User: The site on this target, a bacterial DUF1330 domain-containing protein, has a proline set within a helix, its ring exposed among glutamates and hydrophobic side chains. I have a nanobody design aimed at it.

Target sequence: MAGYFIANVDVTDPVGFQEYAKGAPATVAAYGGAYLARGGAIEVLEGDWAPTRLTIIQFESVARAKAWFDSPEYQPFKEIRKRTTTARLLVIEGV

Starting nanobody: EVQLVESGGGLVQPGGSLRLSCAASGRTEDIAVLAWFRQAPGQEREFVAGIFLSSGTKLYADSVRGRFTNSRDNSKNTLYLQMNSLRAEDTAVYYCAAYIIVKTPTGSVPVPKLYWGQGTLVTVSS

This is the structural model for those sequences.
Amino acid sequence: MAGYFIANVDVTDPVGFQEYAKGAPATVAAYGGAYLARGGAIEVLEGDWAPTRLTIIQFESVARAKAWFDSPEYQPFKEIRKRTTTARLLVIEGV
Amino acid sequence: EVQLVESGGGLVQPGGSLRLSCAASGRTEDIAVLAWFRQAPGQEREFVAGIFLSSGTKLYADSVRGRFTNSRDNSKNTLYLQMNSLRAEDTAVYYCAAYIIVKTPTGSVPVPKLYWGQGTLVTVSS
Repeated sequence: MAGYFIANVDVTDPVGFQEYAKGAPATVAAYGGAYLARGGAIEVLEGDWAPTRLTIIQFESVARAKAWFDSPEYQPFKEIRKRTTTARLLVIEGV
Repeated sequence: EVQLVESGGGLVQPGGSLRLSCAASGRTEDIAVLAWFRQAPGQEREFVAGIFLSSGTKLYADSVRGRFTNSRDNSKNTLYLQMNSLRAEDTAVYYCAAYIIVKTPTGSVPVPKLYWGQGTLVTVSS
């Protein structure tokens, strides 16, 4: 079953965030991930929630997504994301 | 190809200080990130500190923030880790890592290649 990494981020330091945006995709690719959505336009159809920048990445499994998230390749980018955004992140198992 | 050699590890008392060095050689002009990781017995390697070379941005894991200082000597291709206020929990083999994100003439972002040093042991014990 595929694993999906889903992130909503509010960018608090746009200049610093550019380092993340430039380099993080290479780490995703190293773990076989594929972007399905990356900051595309959002239309809220129902409810009072207001996501700002959504990312959806498909991996071959939840275990693979977690391996990427904890990988040495990703860690420097994880740290700069944490300093340049506020974020809510999850992984979900697909069908 | 990049080679990394760590040095400066040793035995130190709690509260003491130690300075690690990482000498980089080979095709060092393509390095995007220089970082320190550590591995305690029975644990996974964990990120300690890093420098993004394009911006000079320095990053630290929460467990070392305020105690460790990461720096670089541009003229010598050497990465340093100054470790102050050392604790028993800091005992680990410390590894230098280099991330190559090769820029092509077309601007493609390749898969990163990660190079590791051999490690240097730091033991914090009374």

How do the two fit together?

Expert: That proline is the target's Pro76, with residues numbered sequentially along each chain rather than by an antibody scheme. The nanobody's Val33, Phe47, Phe52, Leu59 and Tyr99 surround it. Nearby, framework and CDR3 residues cover the target's Pro72. CDR2 reaches Glu19 on another helical stretch, where CDR3 lies against Ala26, Thr27 and Ala30.

Every structure here, and every gain, loss or tie, is computed rather than measured. Each step mutates the baseline, meaning the best design so far.

User: Should I prioritize L114N when choosing which binders to make?

Expert: No, predicted binding falls sharply. Leu114 in CDR3 packs against the target's Pro72 and Glu73, while asparagine keeps only Glu73. The binder's Pro112 also leaves Thr27, though Ser55 gains packing on Glu19. A polar amide is probably a poor cover for a nonpolar proline ring.

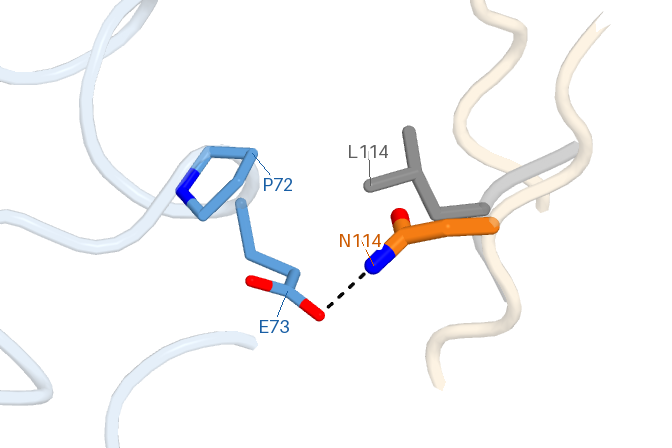
L114N beside Pro72 and Glu73, with the old side chain in gray, the new one in orange and target residues in blue. Dashes in these pictures mark polar contacts in a single prediction; some don't hold up in repeat predictions, and the text doesn't count them.

User: What does I100K do to the strength of the complex?

Expert: It is predicted to strengthen it, and becomes the baseline. Neither isoleucine nor lysine at this CDR3 position holds a steady target contact. Elsewhere, the binder's Arg65 is no longer close to the target's Arg83. Easing that repulsion could help, but the link is indirect and uncertain.

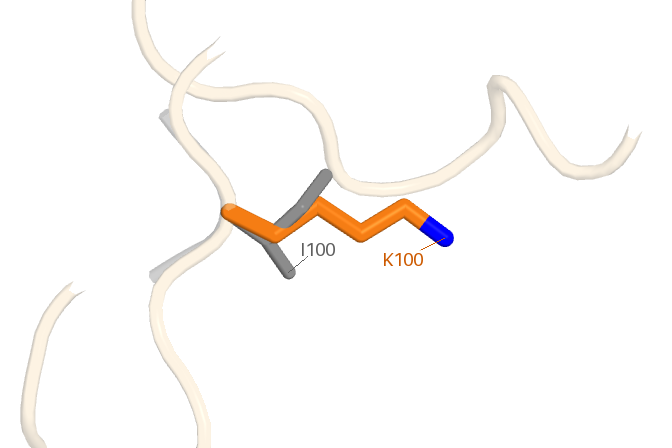
I100K, with no target residue near enough to be drawn.

User: Does P110I make this a better or a worse binder?

Expert: A worse one, by prediction. Pro110 in CDR3 only grazes the target's Ala26 and Ala29, and isoleucine grazes just Ala26. Its neighbor Val111 loses its packing on Ala29. Proline restricts the backbone, so its value may lie in holding the loop in shape.

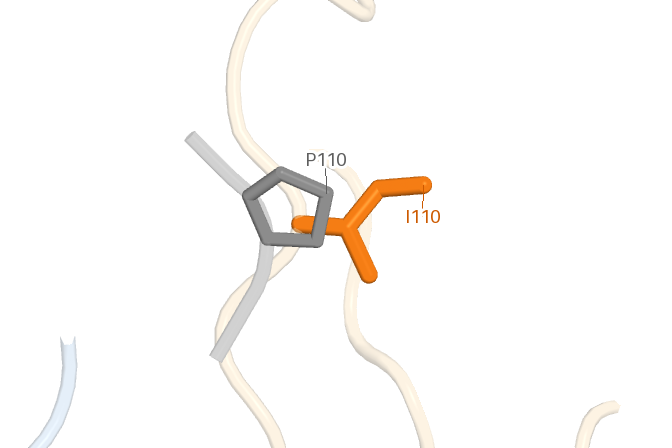
P110I, with no target residue within drawing range.

User: Where does Y99F stand relative to the baseline?

Expert: Behind it in predicted binding. Tyr99 in CDR3 packs on the target's Pro72, Glu73 and Pro76 and hydrogen-bonds to the Pro72 backbone. Phenylalanine keeps the packing but lacks the hydroxyl and loses the bond. Val111 also comes off Ala29 and Ala30, while Ser55 gains packing on Glu19. The hydroxyl may help fix the ring, and with it the loop, in place.

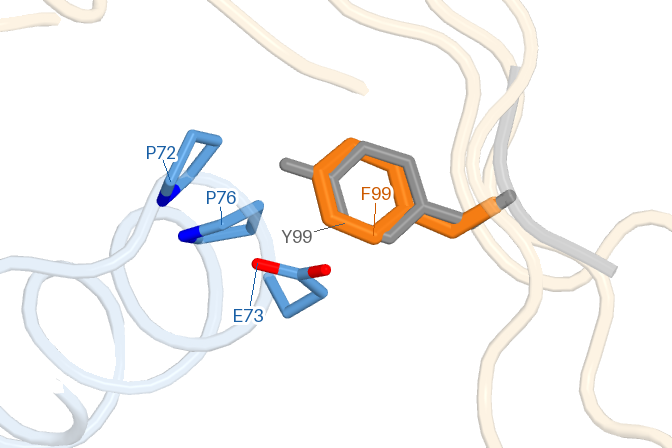
Y99F with the target's Pro72, Glu73 and Pro76.

User: Is L59F worth prioritizing?

Expert: No, expected binding drops a long way. Leu59 in CDR2 rests on the target's Pro76, Glu79 and Ile80. Phenylalanine loses Ile80, and the binder's Phe52 loses Pro76. The larger, rigid ring seems to fit badly here and to disturb the packing next door.

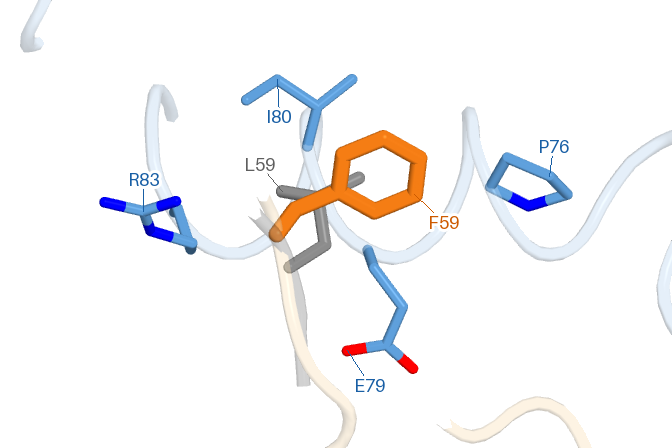
L59F with the target's Pro76, Glu79, Ile80 and Arg83.

User: How does L114Y affect the strength of the complex?

Expert: It greatly weakens the modelled complex. Tyrosine still packs on the target's Pro72 and Glu73, as leucine does. However, the binder's Tyr99 loses its hydrogen bond and its packing on Pro72 and Pro76, and touches Phe77 instead. The added bulk probably displaces it. Together with the asparagine result, this suggests that position 114 needs a nonpolar side chain of moderate size.

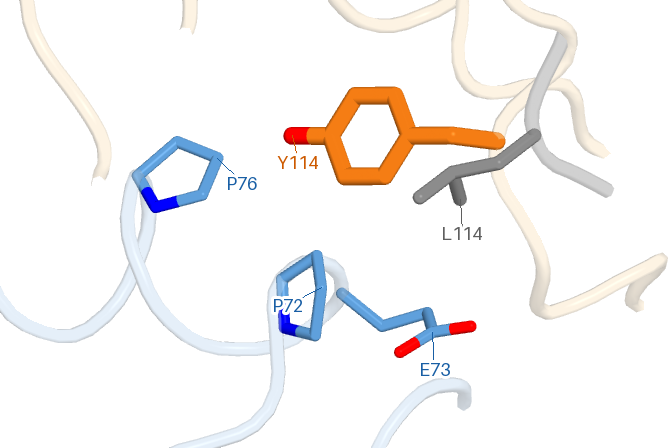
L114Y with the target's Pro72, Glu73 and Pro76.

User: Is the binder better or worse with Y99V?

Expert: It is predicted to be worse. Valine makes no steady target contact, so the tyrosine's hydrogen bond and its packing on Pro72, Glu73 and Pro76 all go. The binder's Val111 again leaves Ala29 and Ala30. Valine is likely too short to reach the helix from here.

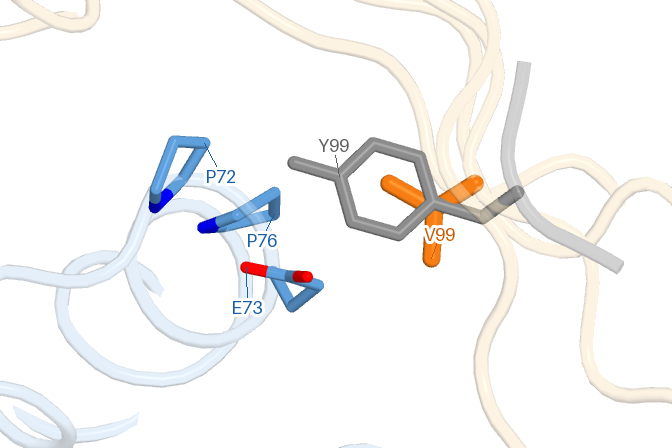
Y99V with the target's Pro72, Glu73 and Pro76.

User: Where does F52V fall against the baseline?

Expert: Its computed binding is behind. Phe52 in CDR2 spans both helical stretches, packing on the target's Glu19, Pro76, Phe77 and Ile80. Valine merely brushes Glu19 and Ile80. The binder's Tyr99 also gives up Pro72, hydrogen bond included, and Pro76, and meets Phe77. The broad ring appears both to cover this largely hydrophobic patch and to support Tyr99's placement.

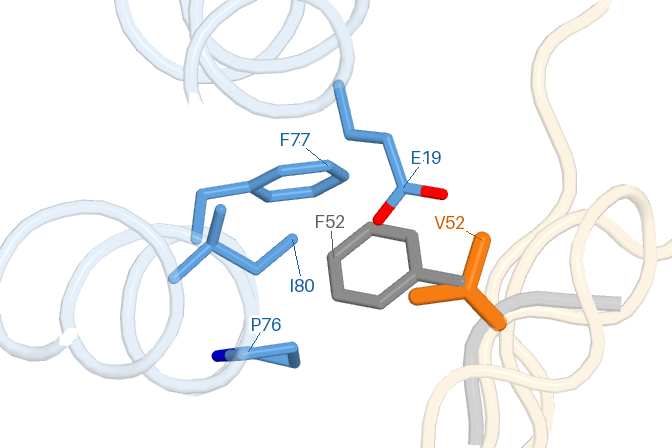
F52V with the target's Glu19, Pro76, Phe77 and Ile80.

User: Should A32I go high on the list to make?

Expert: Yes, predicted binding rises, and it joins I100K in the baseline. Ala32 in CDR1 has no steady target contact, whereas isoleucine just reaches the target's Phe77. A longer nonpolar side chain may fill space beside that ring, though so faint a contact is only a partial explanation.

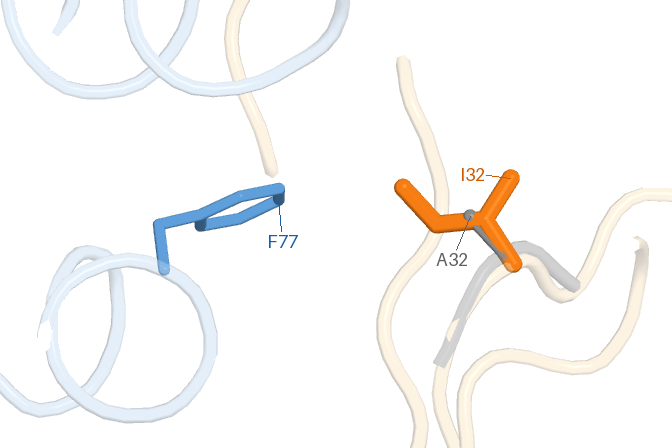
A32I with the target's Phe77.

User: What does S54A do to the complex?

Expert: Nothing notable to its predicted strength, so the baseline stays. Ser54 in CDR2 hydrogen-bonds to the target's Glu19, and alanine has no steady contact. The neighboring Ser55, which also bonds to that glutamate, may be enough. Surface hydrogen bonds often add little because water can replace them.

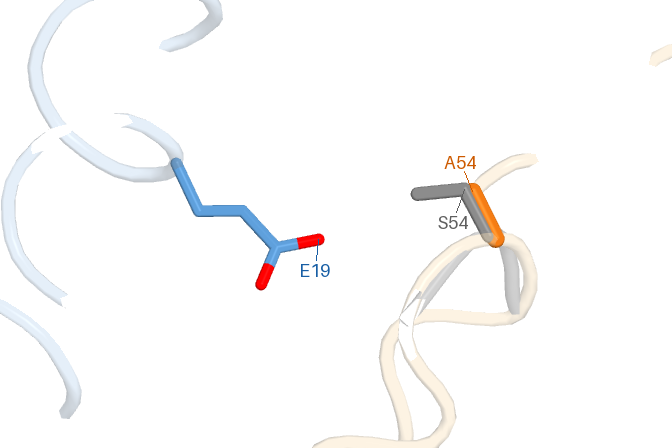
S54A with the target's Glu19.

User: Does V111Y give a better or a worse binder?

Expert: A worse binder, according to the prediction. Valine and tyrosine at this CDR3 position both pack on the target's Ala29 and Ala30, so the contacts do not explain the drop. Possibly the shallow alanine surface offers a large ring little to settle into.

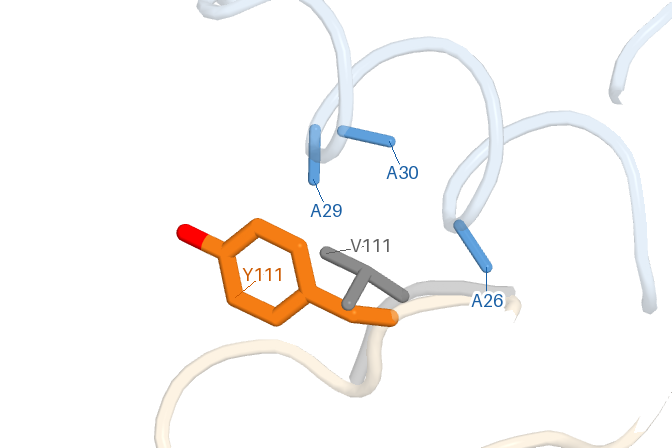
V111Y with the target's Ala26, Ala29 and Ala30.

User: Where does T57N stand next to the baseline?

Expert: About level in predicted binding, and it is not carried forward. Thr57 in CDR2 lightly touches the target's Glu19 and Ile80. Asparagine hydrogen-bonds to the first and packs on the second. The cost of stripping water from the amide may cancel what those contacts offer.

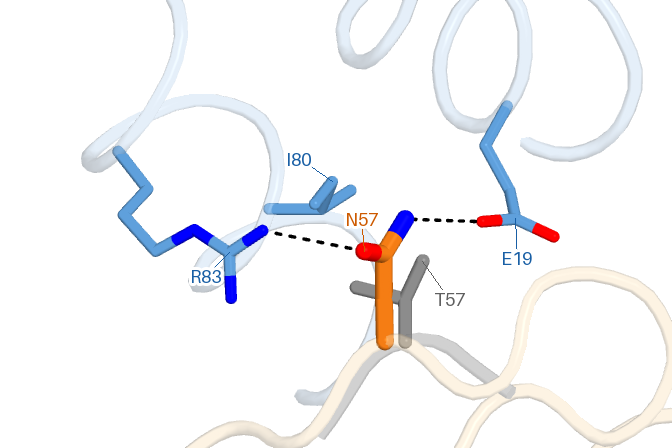
T57N with the target's Glu19, Ile80 and Arg83.

User: Should I give I32P priority?

Expert: No, binding is expected to fall. Proline loses the isoleucine's light touch on the target's Phe77. Elsewhere, the binder's Ser55 gains packing on Glu19 and Val109 on Ala29, without making up the difference. Like the original alanine, proline lacks reach, and it may also constrain CDR1 awkwardly.

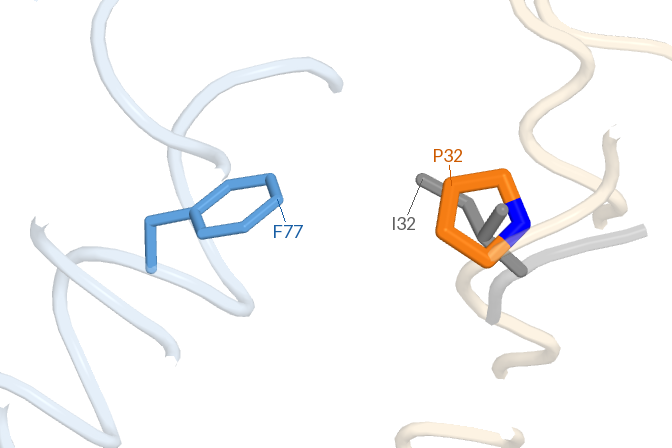
I32P with the target's Phe77.

User: What is the effect of Y99L on the strength of the complex?

Expert: Little is predicted to change, and tyrosine stays. Leucine gives up the hydrogen bond and the packing on the target's Pro72, Glu73 and Pro76, but packs on Phe77. The binder's Ile101 gains Gly23 and Ala26, while Val111 loses Ala29 and Ala30.

This looks like an alternative arrangement of CDR3, with compensating contacts that neither phenylalanine nor valine at position 99 provides. The tyrosine's hydrogen bond is therefore not indispensable.

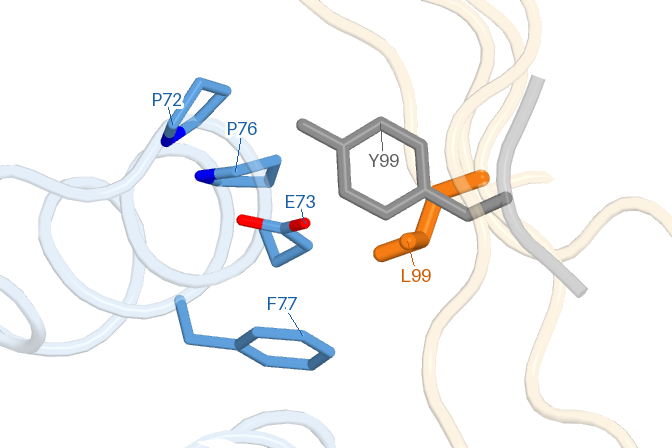
Y99L with the target's Pro72, Glu73, Pro76 and Phe77.

User: Does P112M turn this into a better or a worse binder?

Expert: A better one in the predictions, and it enters the baseline. Pro112 in CDR3 packs on the target's Ala26, Thr27, Ala30 and Glu73. Methionine trades Ala30 for Phe77 and forms a backbone-to-backbone hydrogen bond with Ala26. Unlike proline, it has a backbone NH to donate, and its flexible side chain can reach farther between the helices. Both plausibly help.

The binder's Ile101 also gains packing on Ala26, and Ser55 adds a backbone hydrogen bond to Glu19. A salt bridge from its Asp62 to the target's Lys82 is lost.

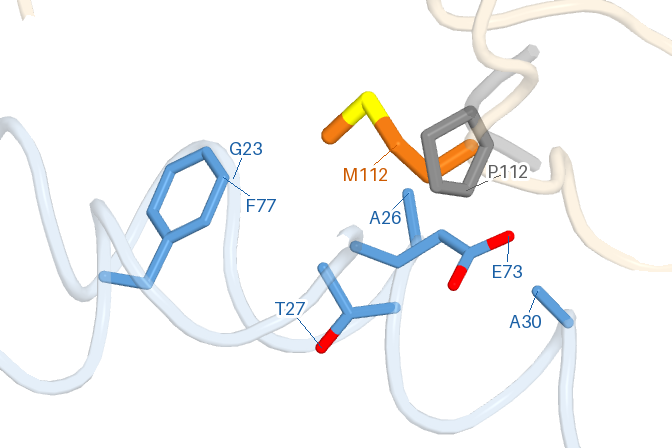
P112M with the target's Gly23, Ala26, Thr27, Ala30, Glu73 and Phe77.

User: With Met112 in place, where does Y99V stand against the baseline?

Expert: Far behind in computed binding. Valine again makes no steady contact, forfeiting the target's Pro72, Glu73 and Pro76. The binder's Phe52 also loses Pro76, and Ser55 loses its backbone bond to Glu19. Met112 picks up Gly23, but apparently cannot make up for the gap at position 99.

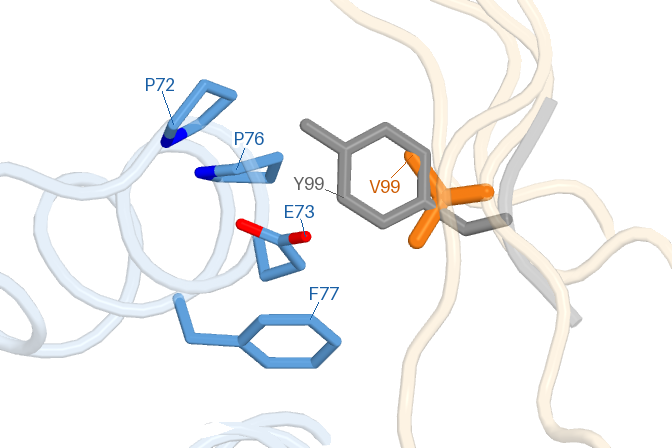
Y99V in the Met112 design, with the target's Pro72, Glu73, Pro76 and Phe77.

User: Should I prioritize L59A?

Expert: There is no particular reason to, since predicted binding is about the same, and leucine stays. Alanine keeps the target's Ile80 but releases Pro76 and Glu79. The binder's Phe37 loses Gln75, and both the Ser54 bond and the Ser55 backbone bond to Glu19 go.

In exchange, the binder's Asp62 regains its salt bridge with Lys82, and Arg65 packs on Arg83. Those gains may offset the losses. Position 59 seems to tolerate shrinking much better than it tolerates phenylalanine's bulk.

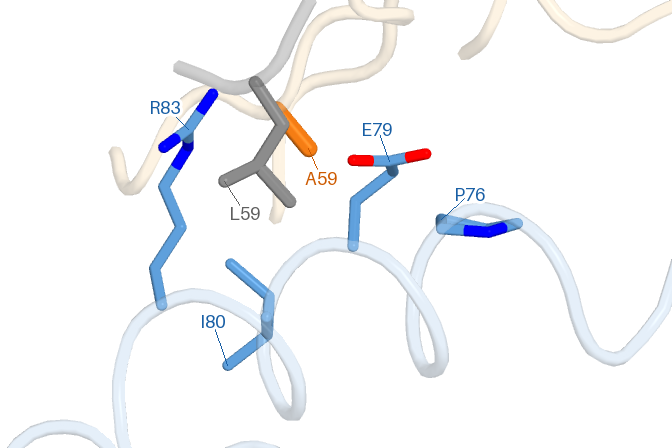
L59A with the target's Pro76, Glu79, Ile80 and Arg83.

User: Which design comes out best overall?

Expert: The one carrying A32I+I100K+P112M. Its predicted binding is far better than that of the starting nanobody, and its interface is modelled with confidence.

Final sequence: EVQLVESGGGLVQPGGSLRLSCAASGRTEDIIVLAWFRQAPGQEREFVAGIFLSSGTKLYADSVRGRFTNSRDNSKNTLYLQMNSLRAEDTAVYYCAAYKIVKTPTGSVPVMKLYWGQGTLVTVSS

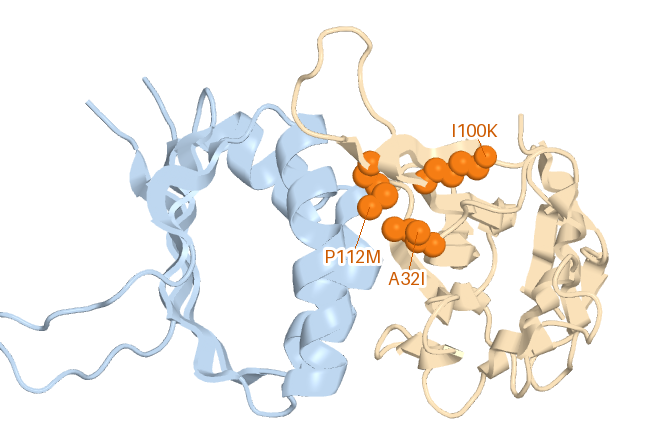
The whole final complex, with the target in pale blue, the binder in pale orange and the side chains that differ from the start as orange spheres.

User: What does this target want from a binder?

Expert: The predictions favor well-fitted hydrophobic cover over the target's Pro72, Pro76, Phe77 and Ile80. On the binder, that means a broad ring at 52, leucine at 114, and tyrosine at 99 bonding to the Pro72 backbone, with leucine a comparable alternative there before Met112 is added. Val33, Phe37, Phe47 and Trp116 complete the cover, though they are untested.

They also favor methionine at 112, linking Ala26 to Phe77, and isoleucine at 32, reaching toward Phe77. Pro110 and the compact Val111 suit the alanine-rich edge, and lysine is preferred to isoleucine at 100 despite making no steady contact. Adding or removing a single side-chain hydrogen bond to Glu19 makes little predicted difference.

The changes they disfavor are aromatic bulk at 59, 111 or 114, a polar amide at 114, valine at 52 or 99, phenylalanine at 99, proline at 32 and isoleucine at 110.